Interviewer: The target is a STAS domain-containing protein from Coxiellaceae: MTSNVFKVSGAITFETALALRKRGDRWIEKEKDILVDFQAVDQCNSAGLAVMTAWLRKAKRLNKSIGFIKIPSSLRVIAAVCGMTEILGIE

The starting nanobody, numbered sequentially like the target, is: EVQLVESGGGLVQAGGSLRLSCAASGSSGRIIWMRWYRQAPGKQRELVASIDLYGLTRYVDSVKGRFTISRDNAENTLYLQMNSLKPEDTAVYYCWDVRNSYSKYEYWGQGTQVTVSS

A model of the two together, with the target as the first chain:
């Protein structure tokens, strides 16, 4: 009943973003519904927003649903400054 | 506290229509996914229809063309329009959602009975 949960951990930076993007891309390709859980992320910056946006675009192209849960407050602030809270489903 | 309250169930003759509603309340993040499930006596709960934050819908094959899921994001309300009802659609229908939240992120309603007589 619960959708597949892709757990992200560690630091999300420009140096780690490409590898993280590719891992999430594989999940999106495999699953119809994907939840991305950020609970174990200990550092992130605007690279996190870029990765989330890329995943959202890929999911839409493939007619798949993606959702983001347990997003760190630092990333919520960046999303708000960039006007991205609505499109990413962040509060 | 998050609450999901279904309404609109009832008894209807085969070929008839019903419109189910699910009112979502509480302050625990943005509702990103919403679904209808159903459970007939003696059977496992099954997905009926789903809709995501962006309007992508999916349906189980047995209801395609007859049921339409929709959501009103401003009112946090989920709907299921059920047309051309059949006795095999008889079940308790449950609302379910996923929210952007730090804690519990999925919630269930209490269910509403739909009975289709032949």
């Amino acid at each position: 009943m619960t959708s597949n949960v892709f757990k992200v951990s560690g630091a999300i930076t420009f140096e780690t973003a490409l590898a993280l993007r590719k891992r999430g891309d594989r999940w999106i390709e495999k699953e119809k519904d994907i939840l991305v859980d950020f609970q174990a992320v200990d550092q992130c910056n605007s690279a996190g927003l870029a990765v989330m946006t890329a995943w959202l675009r890929k999911a839409k192209r493939l007619n798949k649903s993606i959702g983001f849960i347990k997003i760190p407050s630092s990333l919520r602030v960046i999303a708000a400054v960039c006007g991205m809270t609505e499109i990413l489903g962040i509060e | 506290e998050v609450q999901l309250v279904e309404s609109g169930g009832g008894l209807v003759q085969a070929g008839g229509s019903l419109r189910l509603s699910c009112a979502a309340s509480g302050s625990s993040g943005r509702i990103i996914w919403m679904r209808w499930y159903r459970q007939a006596p003696g059977k496992q709960r099954e997905l009926v229809a789903s809709i995501d934050l962006y309007g992508l819908t999916r349906y189980v094959d047995s209801v395609k063309g007859r049921f339409t899921i929709s959501r009103d994001n401003a009112e946090n309300t989920l709907y299921l329009q059920m047309n051309s009802l059949k006795p095999e659609d008889t079940a308790v229908y449950y609302c379910w959602d996923v929210r952007n939240s730090y804690s519990k992120y999925e919630y269930w309603g209490q269910g509403t009975q739909v009975t289709v007589s032949s």

Designer: All structures and effects here are computed predictions, with nothing measured in a lab.

Interviewer: What does the nanobody's Trp33→Phe + Leu56→Ile do?

Designer: Trp33 in CDR1 lies against the target's Ser3, Asp33–Leu35, Ser65 and Ile66, and Leu56 in CDR2 against its Asn63 and Lys64. Predicted affinity is much lower. Phenylalanine loses target Ser3 and Asp33, and isoleucine loses Lys64, suggesting that the pair covers too little surface.

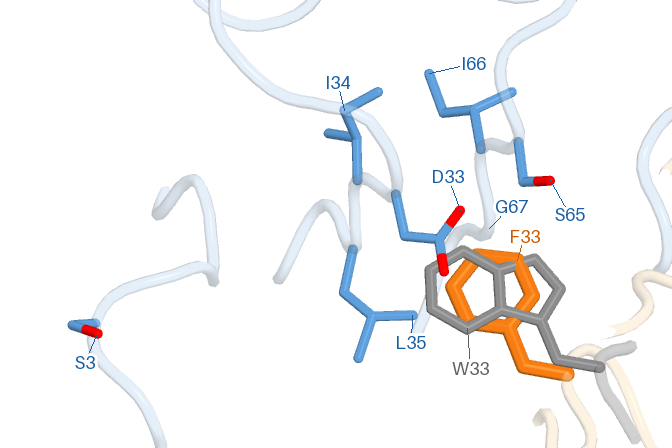
Trp33→Phe beside target Asp33, Leu35 and Ser65, with the old side chain gray, the new orange and target residues blue. The close-ups each come from a single predicted structure, whose polar contacts are dashed; the text counts only contacts that most of the models share.

Interviewer: And Arg35→Asp + Asn100→Glu?

Designer: Arg35 in CDR1 hydrogen-bonds to target Ser3 and pairs with Asp33, while Asn100 in CDR3 bonds to the target's Gly89 backbone. The predicted effect is strongly negative, and no reliable pose emerges. Putting an acid opposite target Asp33 may replace attraction with repulsion.

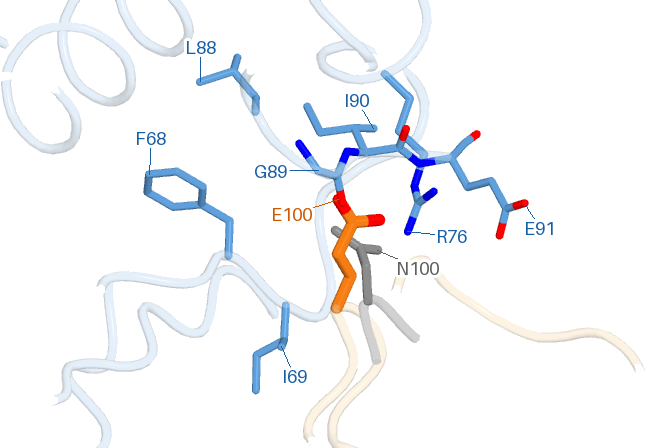
Asn100→Glu, overlaid on the earlier pose, near target Arg76 and Gly89.

Interviewer: What about Asp52→Phe + Asn100→Asp?

Designer: Asp52 in CDR2 hydrogen-bonds to target Ser65, and Asn100 to Gly89. The variant is predicted to impair binding severely. Phe52 touches target Asp33 and Ser65 without that bond. Asp100 forms a salt bridge with target Arg76, which the binder's Tyr102 releases, so the new pairing may merely displace older contacts.

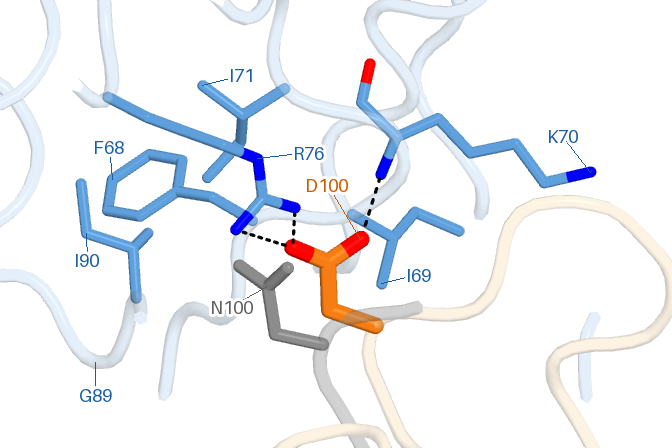
Asn100→Asp near target Ile69, Lys70 and Arg76.

Interviewer: How does Arg30→Thr + Leu53→Tyr + Asn100→Ser fare?

Designer: Arg30 in CDR1 pairs with target Glu86 and touches Gly89, Leu53 in CDR2 grazes both, and Asn100 bonds to Gly89. Predicted affinity is higher, making this the incumbent. Thr30 hydrogen-bonds to the target's Glu91 backbone and Tyr53 to its Glu86 backbone, while Ser100 makes only light contact. Those bonds plausibly outweigh the lost salt bridge, though no mutation earns credit alone.

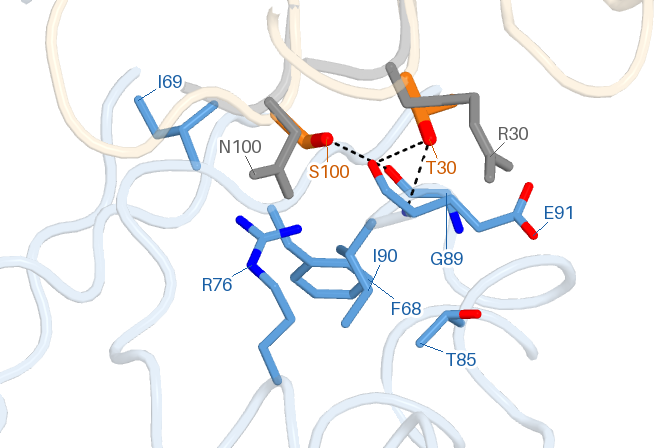
Asn100→Ser and Arg30→Thr near target Gly89, Ile90 and Glu91.

Interviewer: From there, Arg35→His + Tyr53→Phe + Tyr54→Val?

Designer: Arg35 pairs with target Asp33 and Tyr53 bonds to Glu86. Tyr54 touches target Leu56 and bonds to the Ile87 backbone. This is predicted to destabilize the complex greatly, leaving no dependable pose. Removing the charge and both hydroxyls together may cost too many polar anchors.

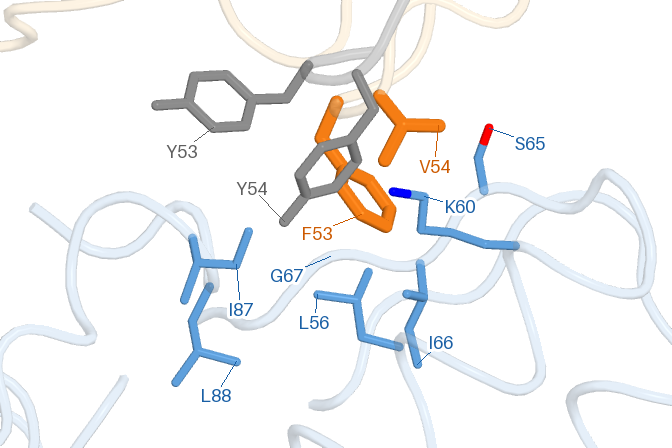
Tyr54→Val and Tyr53→Phe, overlaid on the earlier pose, near target Leu56, Lys60 and Ile87.

Interviewer: What happens with Asp52→Trp + Lys104→Asn?

Designer: Asp52 contacts only target Ser65, and Lys104 in CDR3 has no lasting partner. The variant is expected to enhance affinity and becomes the incumbent. Trp52 spans target Leu56, Lys60, Ser65 and Ile66, hydrogen-bonding to the Ile66 backbone, while Asn104 stays unengaged. The indole probably helps by offering both a broad surface and a donor, which phenylalanine lacks.

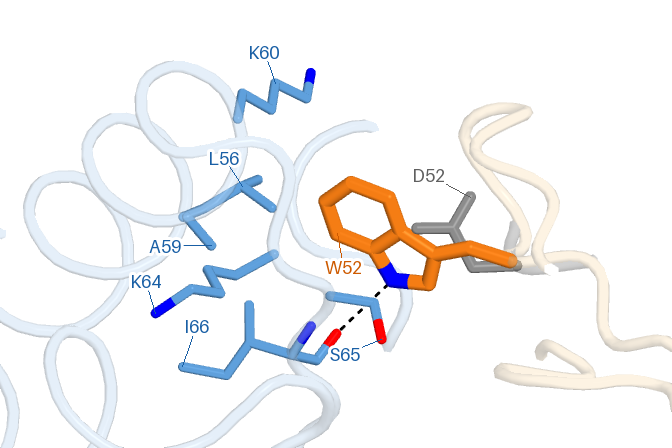
Asp52→Trp among target Leu56, Lys60, Ser65 and Ile66.

Interviewer: And Tyr54→Asn + Ser100→His?

Designer: Tyr54 now touches target Leu56 and Lys60 and bonds to the Ile87 and Gly89 backbone. Ser100 bonds to target Phe68 and Arg76 and touches Ile90. Predicted affinity falls sharply. Asn54 finds no stable partner, and His100 keeps Arg76 but shifts toward target Lys70 and Ile71. The binder's Thr30 also loses contacts, so bulk at 100 may unsettle this edge.

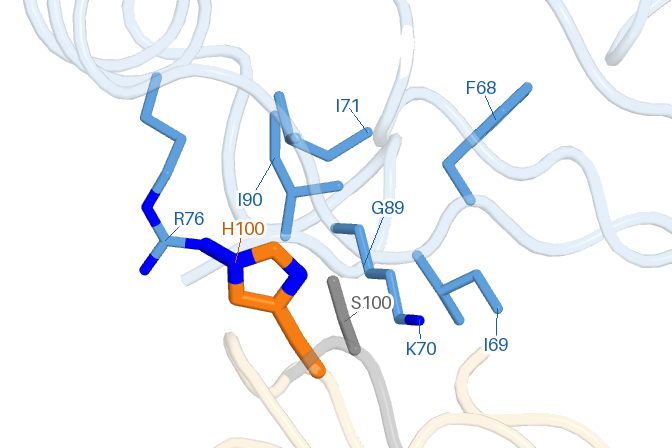
Ser100→His near target Lys70, Ile71 and Arg76.

Interviewer: What of Ile32→Thr + Tyr105→Asn?

Designer: Ile32 in CDR1 rests on target Gly67, and Tyr105 in CDR3 covers Leu35, Ile69 and Lys70. The predicted effect is heavily negative, with no trustworthy pose. Smaller polar residues probably suit these largely nonpolar strands poorly.

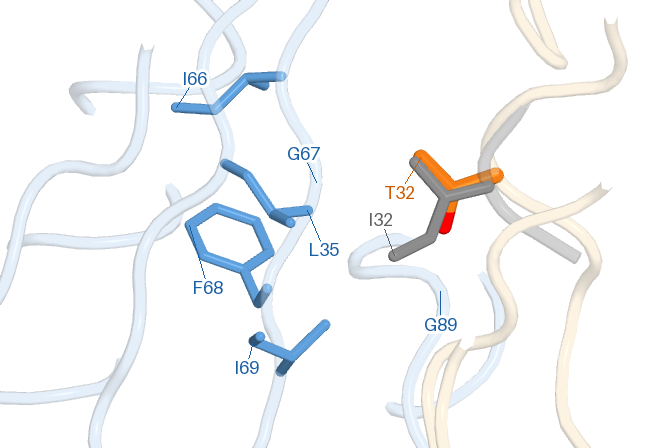
Ile32→Thr near target Gly67 and Ile69.

Interviewer: How about Trp33→Phe + Trp52→Asn?

Designer: Trp33 covers target Asp33–Leu35, Ser65 and Ile66, and now bonds to Ser65. Trp52 stretches from the target's helix at Leu56 to its strand at Ile66. This is expected to reduce affinity greatly. Phe33 loses Asp33 and the hydrogen bond, and Asn52 holds only Ser65, so lost coverage is the likely cause.

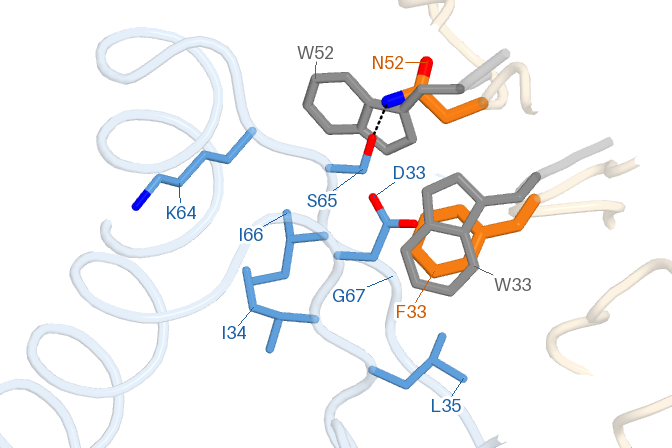
Trp33→Phe and Trp52→Asn near target Leu35, Ser65 and Ile66.

Interviewer: And Arg58→Thr + Ser103→Gln?

Designer: Arg58 in CDR2 pairs with target Asp33 and bonds to the Lys32 and Asn63 backbone, despite Lys32's like charge. Ser103 in CDR3 brushes target Lys70. Predicted affinity is lower. Thr58 only grazes Lys32 and Gln103 adds nothing, suggesting a cost to losing polar contacts without replacement.

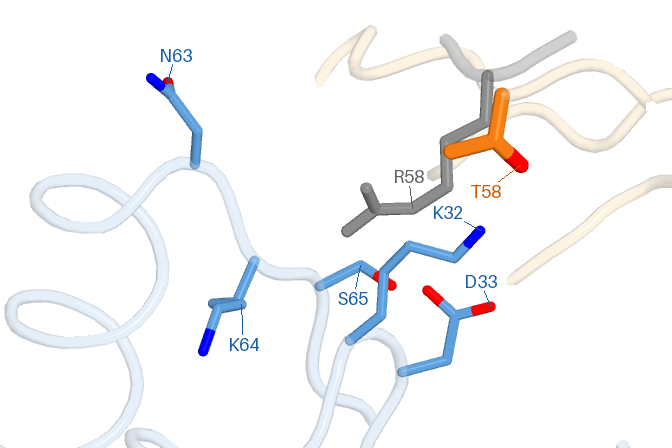
Arg58→Thr near target Lys32, Asp33 and Asn63.

Interviewer: What does Ser101→Phe + Ser103→Ile do?

Designer: Ser101 in CDR3 makes a backbone-to-backbone hydrogen bond with target Lys70, which Ser103 skims. The pair is predicted to impair binding. Phe101 leans on target Arg76 instead, Ile103 stays peripheral, and the binder's Ser100 loses its contacts. The bulkier residues may shift the loop.

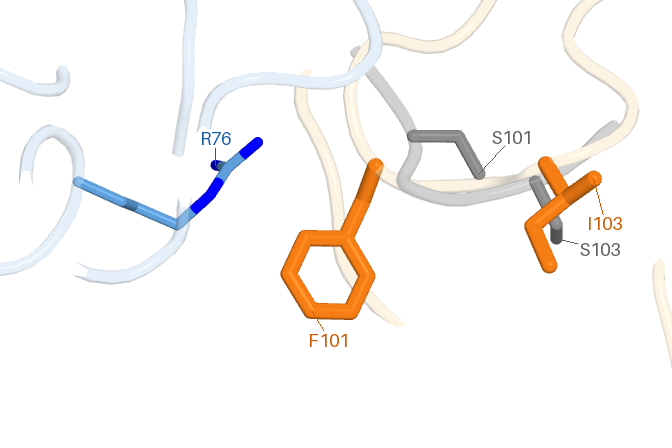
Ser101→Phe and Ser103→Ile with target Arg76.

Interviewer: And Tyr54→Trp + Leu56→Val + Arg58→Lys?

Designer: Tyr54 bonds to the target's Ile87 and Gly89 backbone, Leu56 touches its Asn63 and Lys64, and Arg58 engages its Lys32, Asp33 and Asn63. Predicted affinity drops steeply. Trp54 touches more residues but forms no hydrogen bond, Val56 loses Lys64, and Lys58 misses Asp33. These losses may add up, but the contacts single out none.

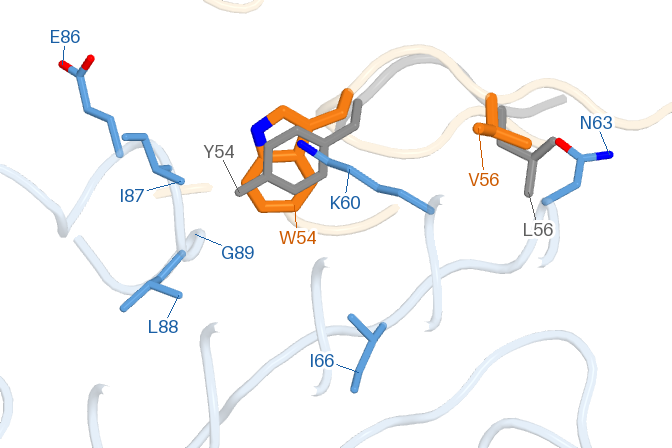
Tyr54→Trp and Leu56→Val near target Lys60, Asn63 and Ile87.

Interviewer: What about Trp33→Phe + Trp52→Asn + Glu106→Asp?

Designer: The tryptophans flank target Ser65 and Ile66, and Glu106 in CDR3 bonds to the target's Met1 backbone. The variant is predicted to destabilize the complex severely, and its pose is uncertain. The tryptophan replacements already fare poorly together, so Asp106's part is unclear.

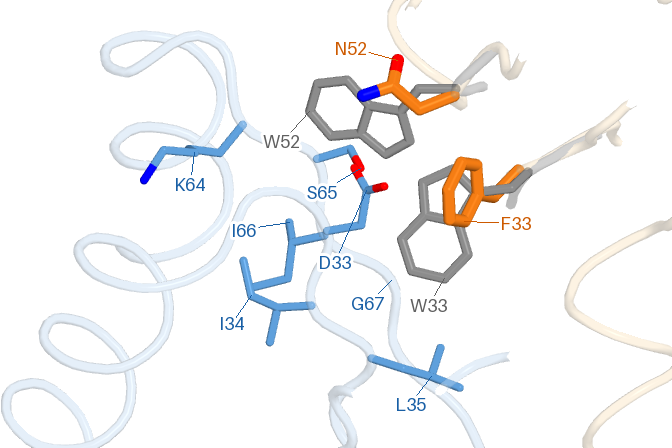
Trp33→Phe and Trp52→Asn, overlaid on the earlier pose, near target Leu35, Ser65 and Ile66.

Interviewer: How does Arg58→Glu + Trp96→Asn + Tyr102→Gln compare?

Designer: Arg58 pairs with target Asp33 beside Lys32. In CDR3, Trp96 brushes target Met1 and Thr2, and Tyr102 brushes Lys70, Ile71 and Arg76. Predicted affinity is essentially unchanged, and the incumbent stays. Glu58 pairs with Lys32, Asn96 disengages, and Gln102 bonds to the Ile71 backbone. With opposite target charges adjacent, position 58 can apparently switch partners.

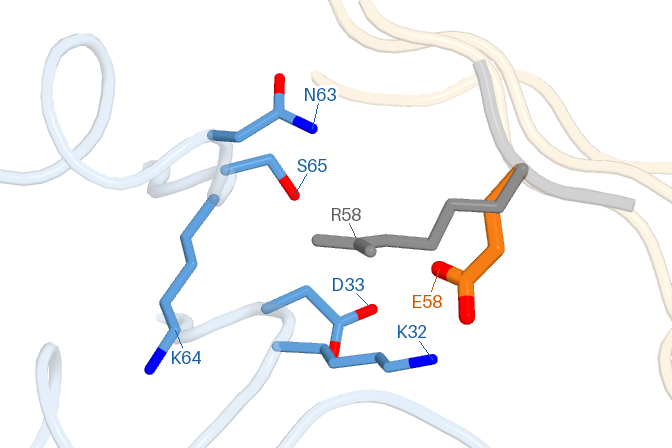
Arg58→Glu near target Lys32 and Asp33.

Interviewer: And Tyr54→Leu + Ser103→Asp?

Designer: Tyr54 touches target Leu56 and Lys60 and bonds to Ile87 and Gly89, while Ser103 skims target Lys70. The predicted effect is positive, so this is the new incumbent. Leu54 makes only light contact, but the binder's Tyr53 now bonds to the target's Ile87 and Leu88 backbone. Asp103 gains a backbone hydrogen bond with Lys70. Tyr53 seems to take over its neighbor's role, though either mutation could drive the gain.

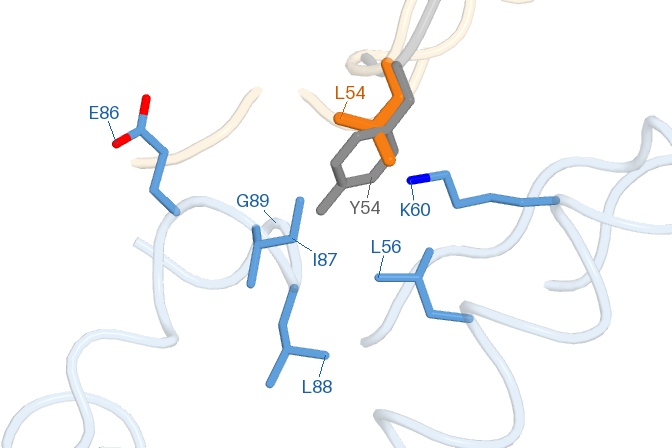
Tyr54→Leu near target Leu56, Lys60 and Ile87.

Interviewer: What happens with Trp52→Met + Ser101→Gln?

Designer: Trp52 spans target Leu56, Lys60, Ser65 and Ile66, while Ser101 now just grazes target Arg76 and Glu91. The change is expected to reduce affinity sharply. Met52 retains only Ser65. Gln101 touches Arg76 and bonds to the Glu91 backbone, but the binder's Ser100 loses Phe68 and Ile90. A flexible chain probably cannot replace the indole.

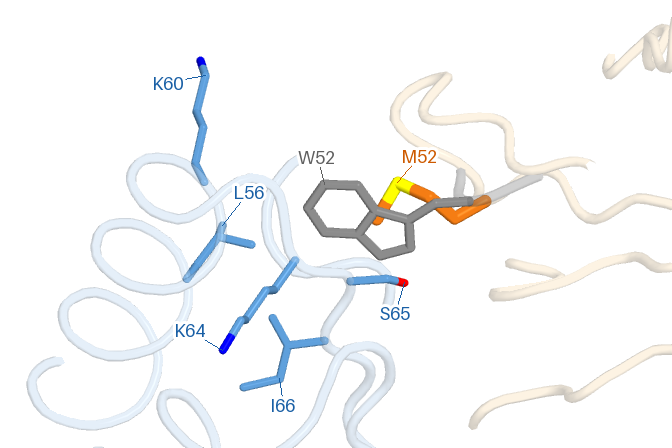
Trp52→Met near target Leu56, Lys60, Ser65 and Ile66.

Interviewer: And Ile32→Asp + Arg58→Phe?

Designer: Ile32 sits on target Gly67, and Arg58 pairs with target Asp33. Predicted affinity is far lower, with no credible pose. Burying an acid against Gly67 is probably costly, and phenylalanine can form a salt bridge with neither Lys32 nor Asp33.

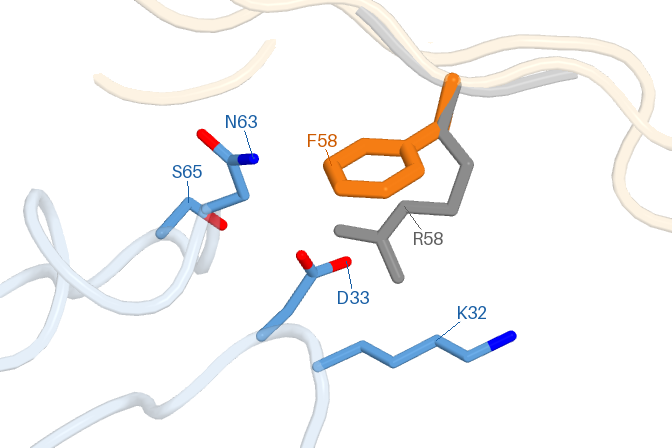
Arg58→Phe, overlaid on the earlier pose, near target Lys32 and Asp33.

Interviewer: Which design comes out best?

Designer: The one carrying Arg30→Thr + Asp52→Trp + Leu53→Tyr + Tyr54→Leu + Asn100→Ser + Ser103→Asp + Lys104→Asn. Its modelled interface is confident, and its predicted affinity is far above the start's.

Its sequence is: EVQLVESGGGLVQAGGSLRLSCAASGSSGTIIWMRWYRQAPGKQRELVASIWYLGLTRYVDSVKGRFTISRDNAENTLYLQMNSLKPEDTAVYYCWDVRSSYDNYEYWGQGTQVTVSS

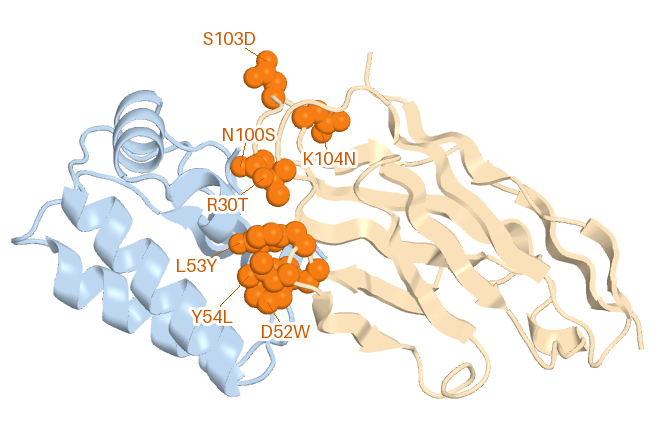
The final complex, with the target pale blue, the binder pale orange and side chains that differ from the start as orange spheres.

Interviewer: What does this target want from a binder?

Designer: The predictions favor tryptophans at binder positions 33 and 52, covering the target's Ser65 and Ile66 while donating hydrogen bonds. They favor nonpolar cover from Ile32 over target Gly67, Leu56 beside Lys64, and Tyr105 over Leu35 and Ile69. Binder Arg35 complements target Asp33, while position 58 seems to accept arginine or glutamate. Thr30, Tyr53 and a small Ser100 hydrogen-bond to the target's backbone along Ile87–Glu91 and at Phe68, with Asp103 engaging Lys70.

Because mutations come in groups, individual roles remain inferences. Still, the predictions argue against shrinking the tryptophans, making 32 or 105 small and polar, removing the positive charge at 35, or adding bulk at 100 and 101.